Nanobody mutations against an HflX GTPase domain

The surface this nanobody covers brings together the first few residues of the target chain, the arginine-rich end of a helix, a loop carrying an aspartate, and hydrophobic side chains on nearby strands. The target is the GTPase HflX N-terminal domain-containing protein of Micromonospora inaquosa, possibly just one domain of it. All structures and binding effects here come from computation, not measurement.

Target sequence: MLAGADVALVGLFSAKDKEFVSKLNLLASLVEAHGGQVVSRHVQRRGASSGGAGKMGDQFSRRALLSPGRAREVADACRRRGVDVAVFANPLTDHQRVVLKDMFGCFVMSGEDLR

Starting nanobody: QVQLQESGGGLVQAGGSLRLSCAASGNLSNIYRQGWYRQAPGKEREFVASILESGTTNYADSVKGRFTISRDNAKNTVYLQMNSLKPEDTAVYYCAVKLALSPNTLSFINYWGQGTQVTVSS

Predicted starting complex, target first:
């Protein structure tokens, strides 16, 4: 239940994913069905060619899902909008949930948690 | 169950200061977030500042460094100190309180004040 919550949607999608807007719309509907209000949406697109260059980003992304720069941008945006809950389109490990909560300063969950 | 009474709005010249107050009464158990929002004519309501039960504060970029939110728990009152005011800050300012409903879900009840007008002349 998310009744009365201001929600940011966050998603990491392949740069080749042509359906990411539809996936976010479905997530928004799920959040709204649980009583939440979507106040912002944040997307990172990842190309296939970035794998080698992301060694430091891979360790950070293992902990936080998003690249370091993008995670900071989204966290700042959430703070500036008074977001209560960030709902991710992606599955999150327990470790990622802890890291993201600390970084974002709000509750963090995945769309899977709403099912 | 919660009543909010705002005060401190008014007319001020650019560069001036105002202090808004929001006194809360009623069942104040489980406060999660207390904050200020504003709405200018013809615009959507926007977030200004909040203070969480933990004491953590957050500010919109447009007010950061100029506005300060604070809380007096003994009086159940939240303040917004607004310095270096600009004409763009002209809006109705609303106090809001968010109560957590359940530890098992992220569900809240939102209470809103009636709003107080802030007008900044150029």
């Amino acid at each position: 239940m998310l009744a009365g919550a201001d929600v940011a949607l966050v998603g990491l999608f392949s740069a080749k994913d042509k359906e990411f807007v539809s996936k976010l719309n479905l997530l928004a509907s799920l959040v709204e069905a649980h009583g939440g209000q979507v106040v912002s949406r944040h997307v990172q697109r990842r190309g296939a060619s970035s794998g080698g260059a992301g060694k430091m980003g891979d360790q950070f992304s293992r902990r936080a899902l998003l690249s370091p720069g993008r995670a900071r941008e989204v966290a700042d945006a959430c703070r500036r909008r008074g977001v209560d809950v960030a709902v991710f389109a992606n599955p999150l490990t327990d470790h990622q949930r802890v890291v993201l909560k600390d970084m974002f300063g709000c509750f963090v969950m995945s769309g899977e948690d709403l099912r | 169950q919660v009543q909010l009474q705002e005060s401190g709005g008014g007319l001020v010249q650019a560069g001036g200061s105002l202090r808004l107050s929001c006194a809360a009464s009623g069942n104040l158990s489980n406060i999660y977030r207390q904050g200020w929002y504003r709405q200018a004519p013809g615009k959507e309501r926007e977030f200004v500042a909040s203070i969480l039960e933990s004491g953590t504060t957050n500010y919109a970029d447009s007010v950061k460094g100029r506005f300060t939110i604070s809380r007096d728990n003994a009086k159940n009152t939240v303040y917004l100190q607004m310095n270096s005011l600009k004409p763009e800050d002209t809006a109705v300012y609303y106090c809001a309180v968010k109560l957590a409903l359940s530890p098992n879900t992220l569900s809240f009840i939102n209470y809103w004040g009636q709003g107080t007008q802030v007008t900044v002349s150029s």

Residues are numbered sequentially along each chain, without an antibody numbering scheme. At the start, the nanobody's CDR3 runs along target M1 to A5, CDR1 faces target G82 to D84 and F107, and CDR2 and the framework meet target R79 to G82. Mutations are always in the nanobody, and each variant is compared with the parent, the best design so far.

1. What happens with Y32M and L106D together? Y32 in CDR1 rests against target D84 and F107, while L106 in CDR3 touches target L2, V85 and F107 and shares a backbone hydrogen bond with M1. The variant is a far poorer predicted binder and is dropped. It has no reliable modelled placement. A charge on a hydrophobic patch is plausibly costly, though losing the tyrosine may matter too.

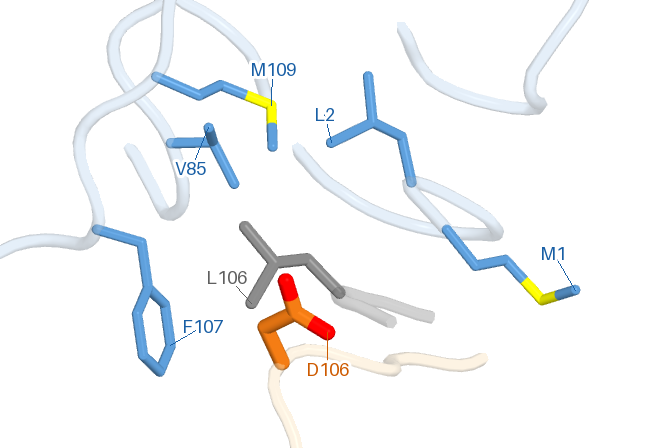
L106D near target M1, L2, V85, F107 and M109, with the old side chain gray, the new one orange and target residues blue. These views use one predicted model apiece and draw its polar contacts as dashes; the description keeps to bonds found in a majority of the models.

2. How do L99K and A100Y affect the interface? Neither original CDR3 residue keeps a consistent contact with the target. The predicted effect is positive, and this variant becomes the parent. Y100 lies against target F107, and the binder's R33 and S107 gain hydrogen bonds to the backbone of target G82 and A3, respectively. K99 makes no lasting contact, so aromatic packing is the likelier explanation, although neither mutation is tested alone.

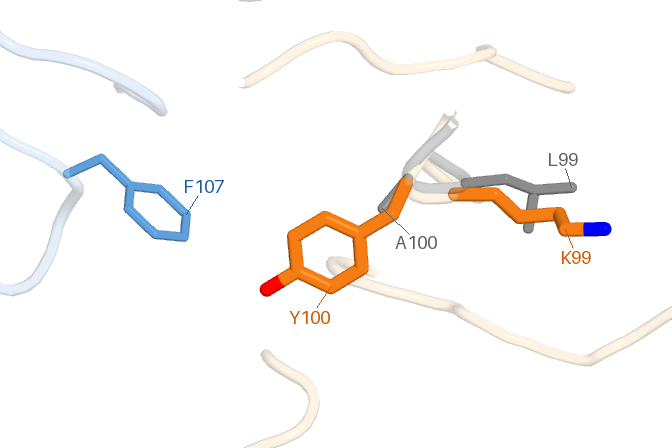
A100Y and L99K, shown with target F107.

3. What comes of pairing L52A with L106W? L52 in CDR2 only grazes target G105, and L106 sits on target V85 and F107. The modelled interaction gets weaker, so the parent stays. A52 loses touch, while W106 extends to target M1 and M109. The binder's R33 also leaves target G82 and hydrogen-bonds to the G105 backbone. The bulky ring may shift the nanobody, but L52A could share responsibility.

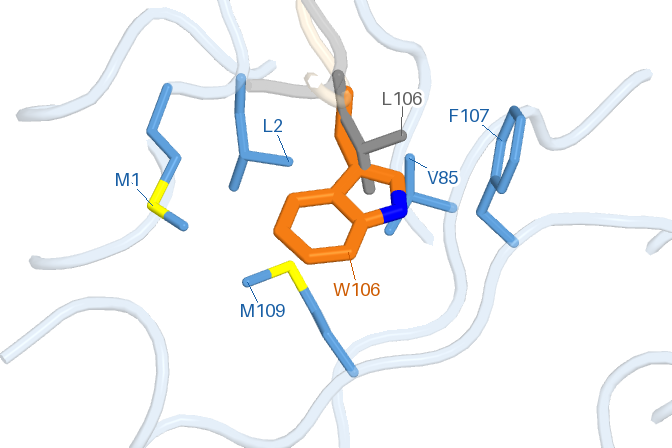
L106W among target M1, L2, V85, F107 and M109.

4. What does R33M do? R33 in CDR1 forms a salt bridge with target D84 and hydrogen-bonds to the backbone of G82 and V83. The mutation is predicted to impair binding severely and is discarded. No dependable bound arrangement emerges. Methionine is long and flexible but lacks charge and side-chain hydrogen-bond donors, which suggests that this site needs those polar interactions.

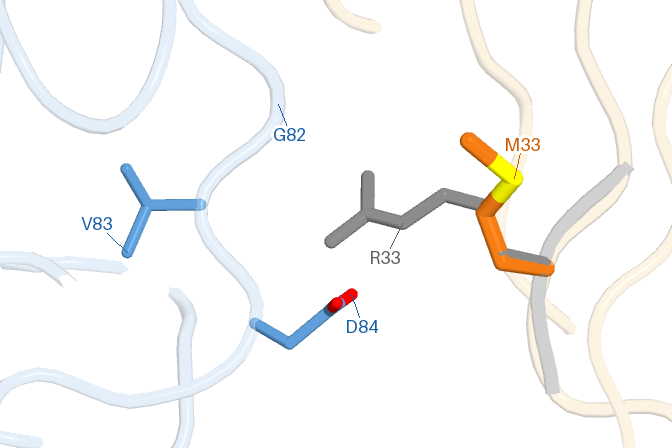
R33M overlaid on the parent's pose, beside target G82, V83 and D84.

5. How does Y32R fare? The tyrosine contacts both D84 and F107 on the target. This variant is a poorer predicted binder and is set aside. R32 makes a salt bridge with target D84 but gives up F107. Its neighbour R33 gains a salt bridge to target D6 and loses its bond to V83. Extra charge pairing apparently does not replace the aromatic contact and the original arrangement.

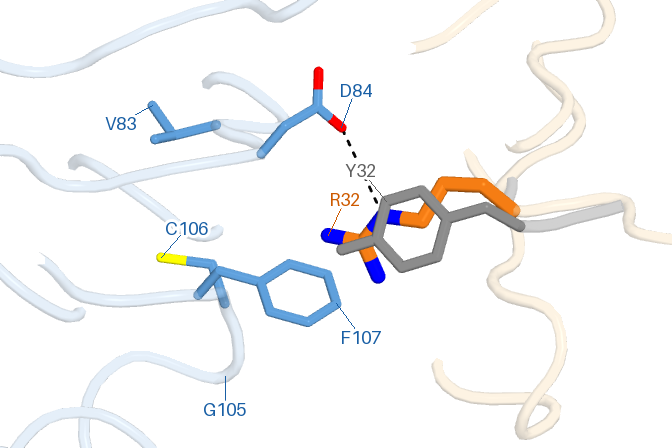
Y32R with target V83, D84, G105, C106 and F107.

6. What follows from R33Q plus L106A? R33 engages target G82, V83 and D84, and L106 covers target V85 and F107. The predicted effect is strongly negative, and the parent is kept. The model cannot place this variant with confidence. Glutamine cannot form a salt bridge and alanine offers little hydrophobic surface, so either mutation might be responsible.

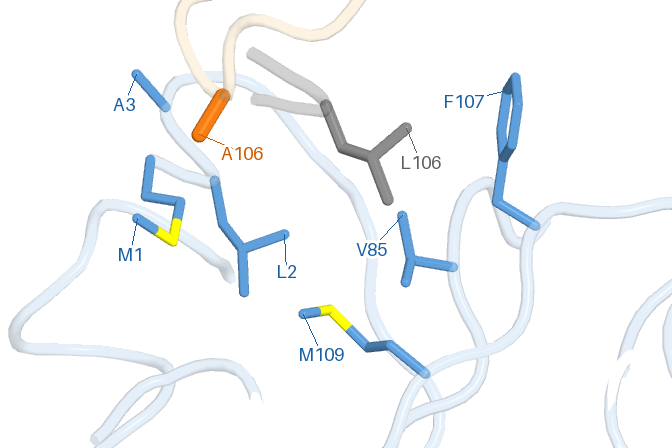
L106A superimposed on the parent's pose, near target M1, L2, A3, V85, F107 and M109.

7. Does Y59G change anything? Y59 in CDR2 only brushes target R79 and R80. The mutation is predicted to improve binding and is carried forward. G59 has the same faint contacts, so the interface offers no clear explanation.

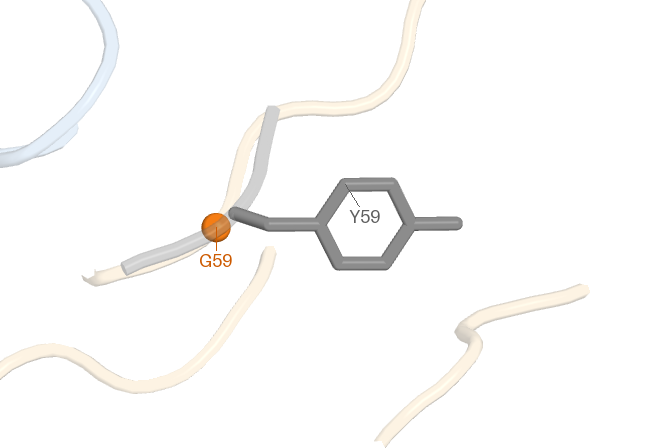
Y59G, with no target residue near enough to draw.

8. What is the effect of F108S? F108 in CDR3 lies against target G4, A5 and D84, with a backbone hydrogen bond to A3. The modelled interaction gets much weaker, and the mutation is rejected. The variant's position on the target becomes uncertain. Serine could still make the backbone bond, so the missing ring, which fits against small target residues, is the probable cause.

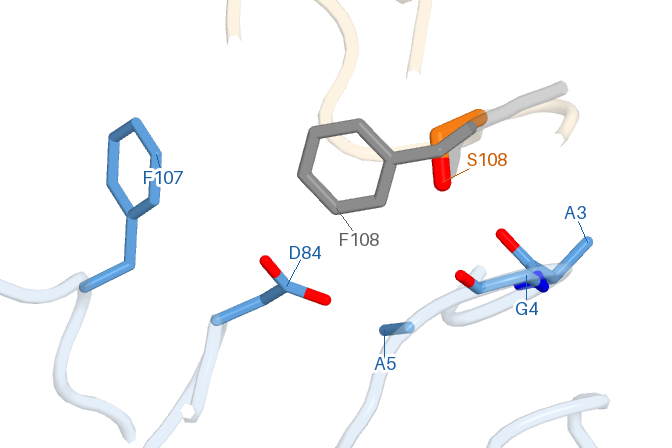
F108S laid onto the parent's pose, with target A3, G4, A5, D84 and F107.

9. How do R33F and K98N act together? Both R33 and CDR3's K98 form salt bridges with target D84. R33 also hydrogen-bonds to the target backbone at G82 and V83, and K98 at G4. The pair is predicted to diminish binding sharply, leaving the parent in place. No trustworthy complex results. Stripping D84 of its positive partners is the likely reason, though K98's own contribution is not isolated.

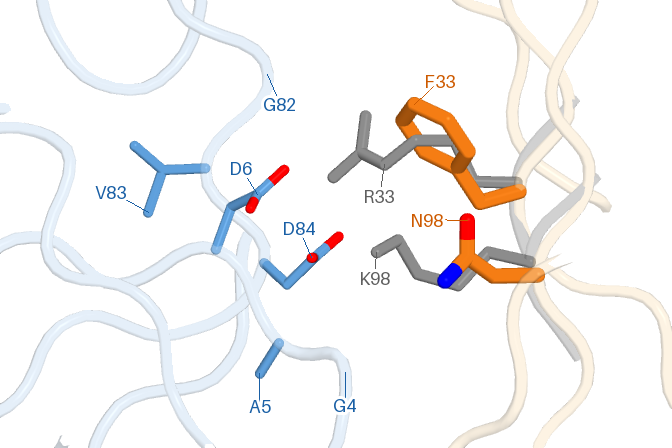
K98N and R33F overlaid on the parent's pose, around target G4, A5, D6, G82, V83 and D84.

10. What about R33K with L106I? R33 bonds to target G82, V83 and D84, while L106 meets target V85 and F107 and the M1 backbone. Predicted binding is about the same, so the parent stays. K33 keeps the salt bridge and the bond to target G82, though not V83. I106 touches target L2, V85 and F107 without the M1 bond. Preserving positive charge and aliphatic character seems sufficient for this pair.

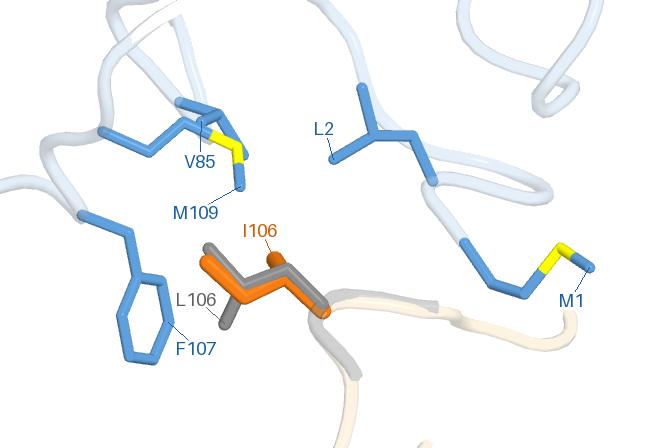
L106I beside target M1, L2, V85, F107 and M109.

11. What does N58D bring? N58 in CDR2 leans on target R79. The predicted effect is negative, and asparagine is retained. D58 still touches target R79 but forms no salt bridge, and the binder's R33 loses its hydrogen bond to target G82. The new charge may disturb nearby bonding without finding a partner of its own.

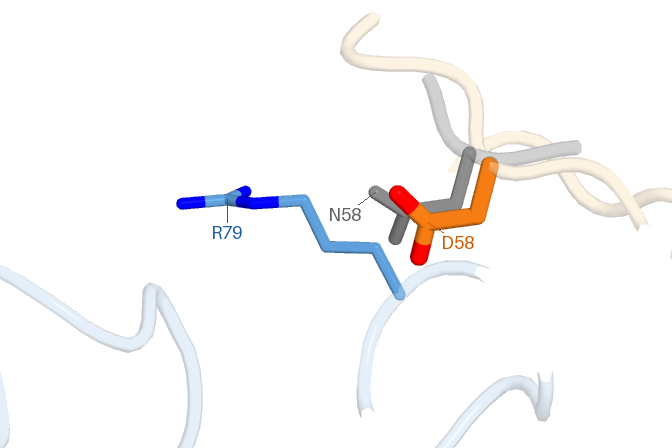
N58D next to target R79.

12. And N58K, at the same position? The parent's asparagine again starts against target R79. This variant is a much poorer predicted binder and is not kept. K58 leaves R79 to hydrogen-bond with the backbone of target V83 and G105, while the binder's R33 loses its bond to V83. Either charge at position 58 thus appears to unsettle R33.

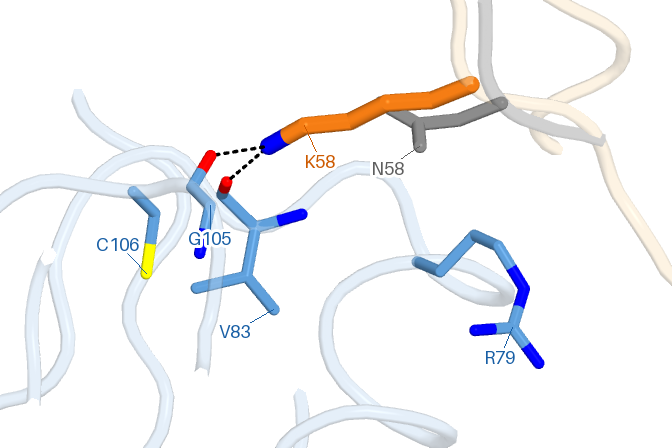
N58K with target R79, V83, G105 and C106.

13. What results from L106P? L106 contacts target V85 and F107 and has a backbone hydrogen bond with M1. Proline is predicted to boost binding, giving a new parent. P106 nestles against target L2, V85 and F107, and the binder's F108 now reaches F107 too. The M1 bond is lost, as is R33's bond to target G82. A compact, rigid ring may compensate by holding CDR3 in a shape that suits the hydrophobic patch.

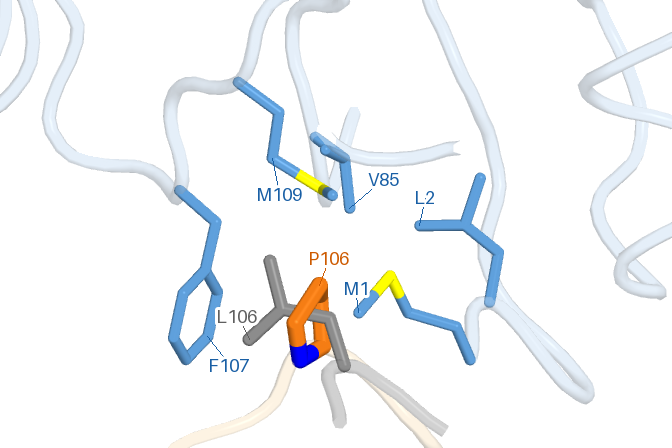
L106P among target M1, L2, V85, F107 and M109.

14. Where do Y32M and P106Y lead? Y32 touches target D84 and F107, and P106 touches target L2, V85 and F107. The modelled interaction becomes far weaker, and both mutations are dropped. M32 only skims its former partners, while Y106 keeps target L2 and F107 but trades V85 for M109. Looser packing at 32 and excess bulk at 106 could both contribute.

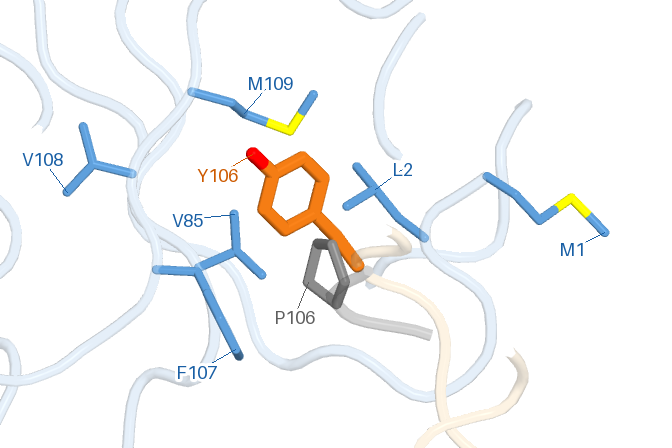
P106Y with target M1, L2, V85, F107, V108 and M109.

15. What happens when G59Y accompanies N104G? G59 is in faint contact with target R79 and R80, and N104 in CDR3 has no persistent contact. Predicted binding hardly changes, and the parent stands. The restored Y59 remains marginal, and G104 just grazes target F107. Either N104G offsets the reversal, or glycine at 59 matters little in this background.

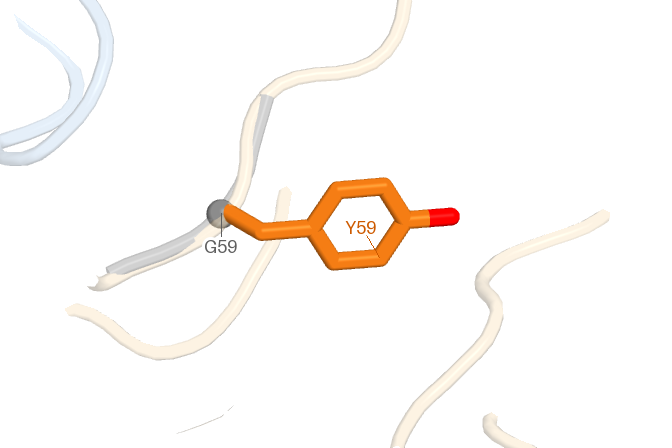
G59Y, with no target residue within drawing range.

16. How does Y100F combine with S107P? Y100 rests on target F107, while the binder's S107 in CDR3 lightly touches target M1, L2 and A3. The variant is predicted to impair binding greatly and is discarded. F100 keeps its contact and P107 presses on target M1 to A3, but P106 loses target L2. Consecutive prolines may distort the loop, although the lost tyrosine hydroxyl cannot be excluded.

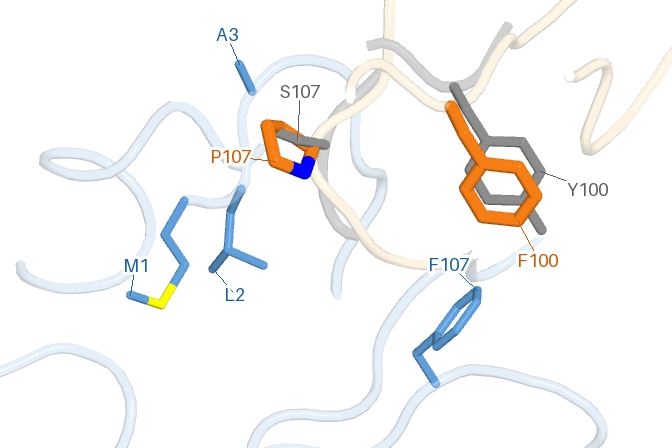
S107P and Y100F, with target M1, L2, A3 and F107.

17. What does S107D do? The serine makes only glancing contact with target M1, L2 and A3. The predicted effect is essentially neutral, so the parent is retained. D107 lies against target M1 and hydrogen-bonds to the A3 backbone. The cost of shedding water from its charge may cancel these gains.

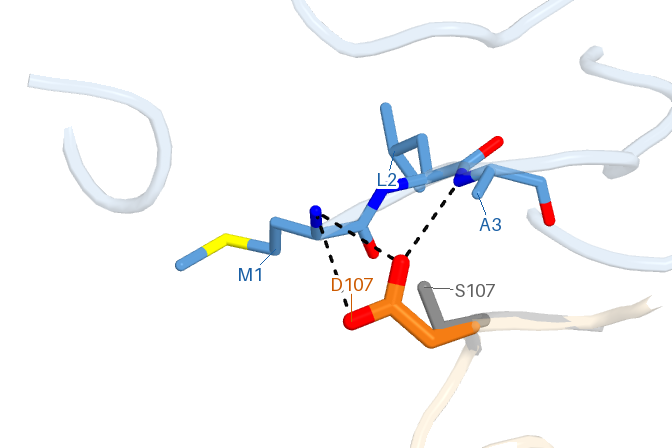
S107D alongside target M1, L2 and A3.

The best design is variant 13, carrying Y59G, L99K, A100Y and L106P. It is a far better predicted binder than the starting nanobody, and its interface is modelled with confidence.

Final nanobody: QVQLQESGGGLVQAGGSLRLSCAASGNLSNIYRQGWYRQAPGKEREFVASILESGTTNGADSVKGRFTISRDNAKNTVYLQMNSLKPEDTAVYYCAVKKYLSPNTPSFINYWGQGTQVTVSS

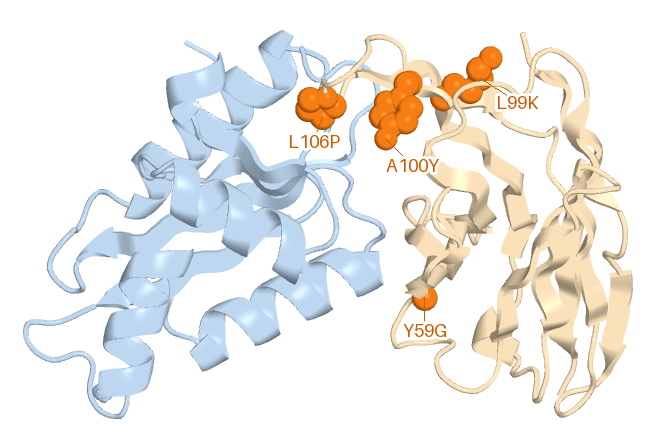
The final complex, with the target pale blue, the nanobody pale orange and side chains that differ from the start as orange spheres.

For this target, the predictions favor positive charge around D84, supplied by the binder's R33 and K98, with lysine at 33 tolerated alongside L106I. They also favor surrounding target F107 with the binder's aromatic Y32, Y100 and F108, plus a compact hydrophobic residue at 106, preferably proline, against target L2 and V85. The binder's F108 and N110 hold the target backbone at A3 and G4. At the helix end, neutral N58 meets target R79, while framework F47 and D61 contact target R80, though these last two are never varied.

The predictions argue against an uncharged residue at binder position 33, arginine at 32, either charge at 58 and serine at 108. With less certainty, because the mutations come in pairs, they also disfavor methionine at 32, proline at 107, and acidic, tiny or bulky aromatic side chains at 106.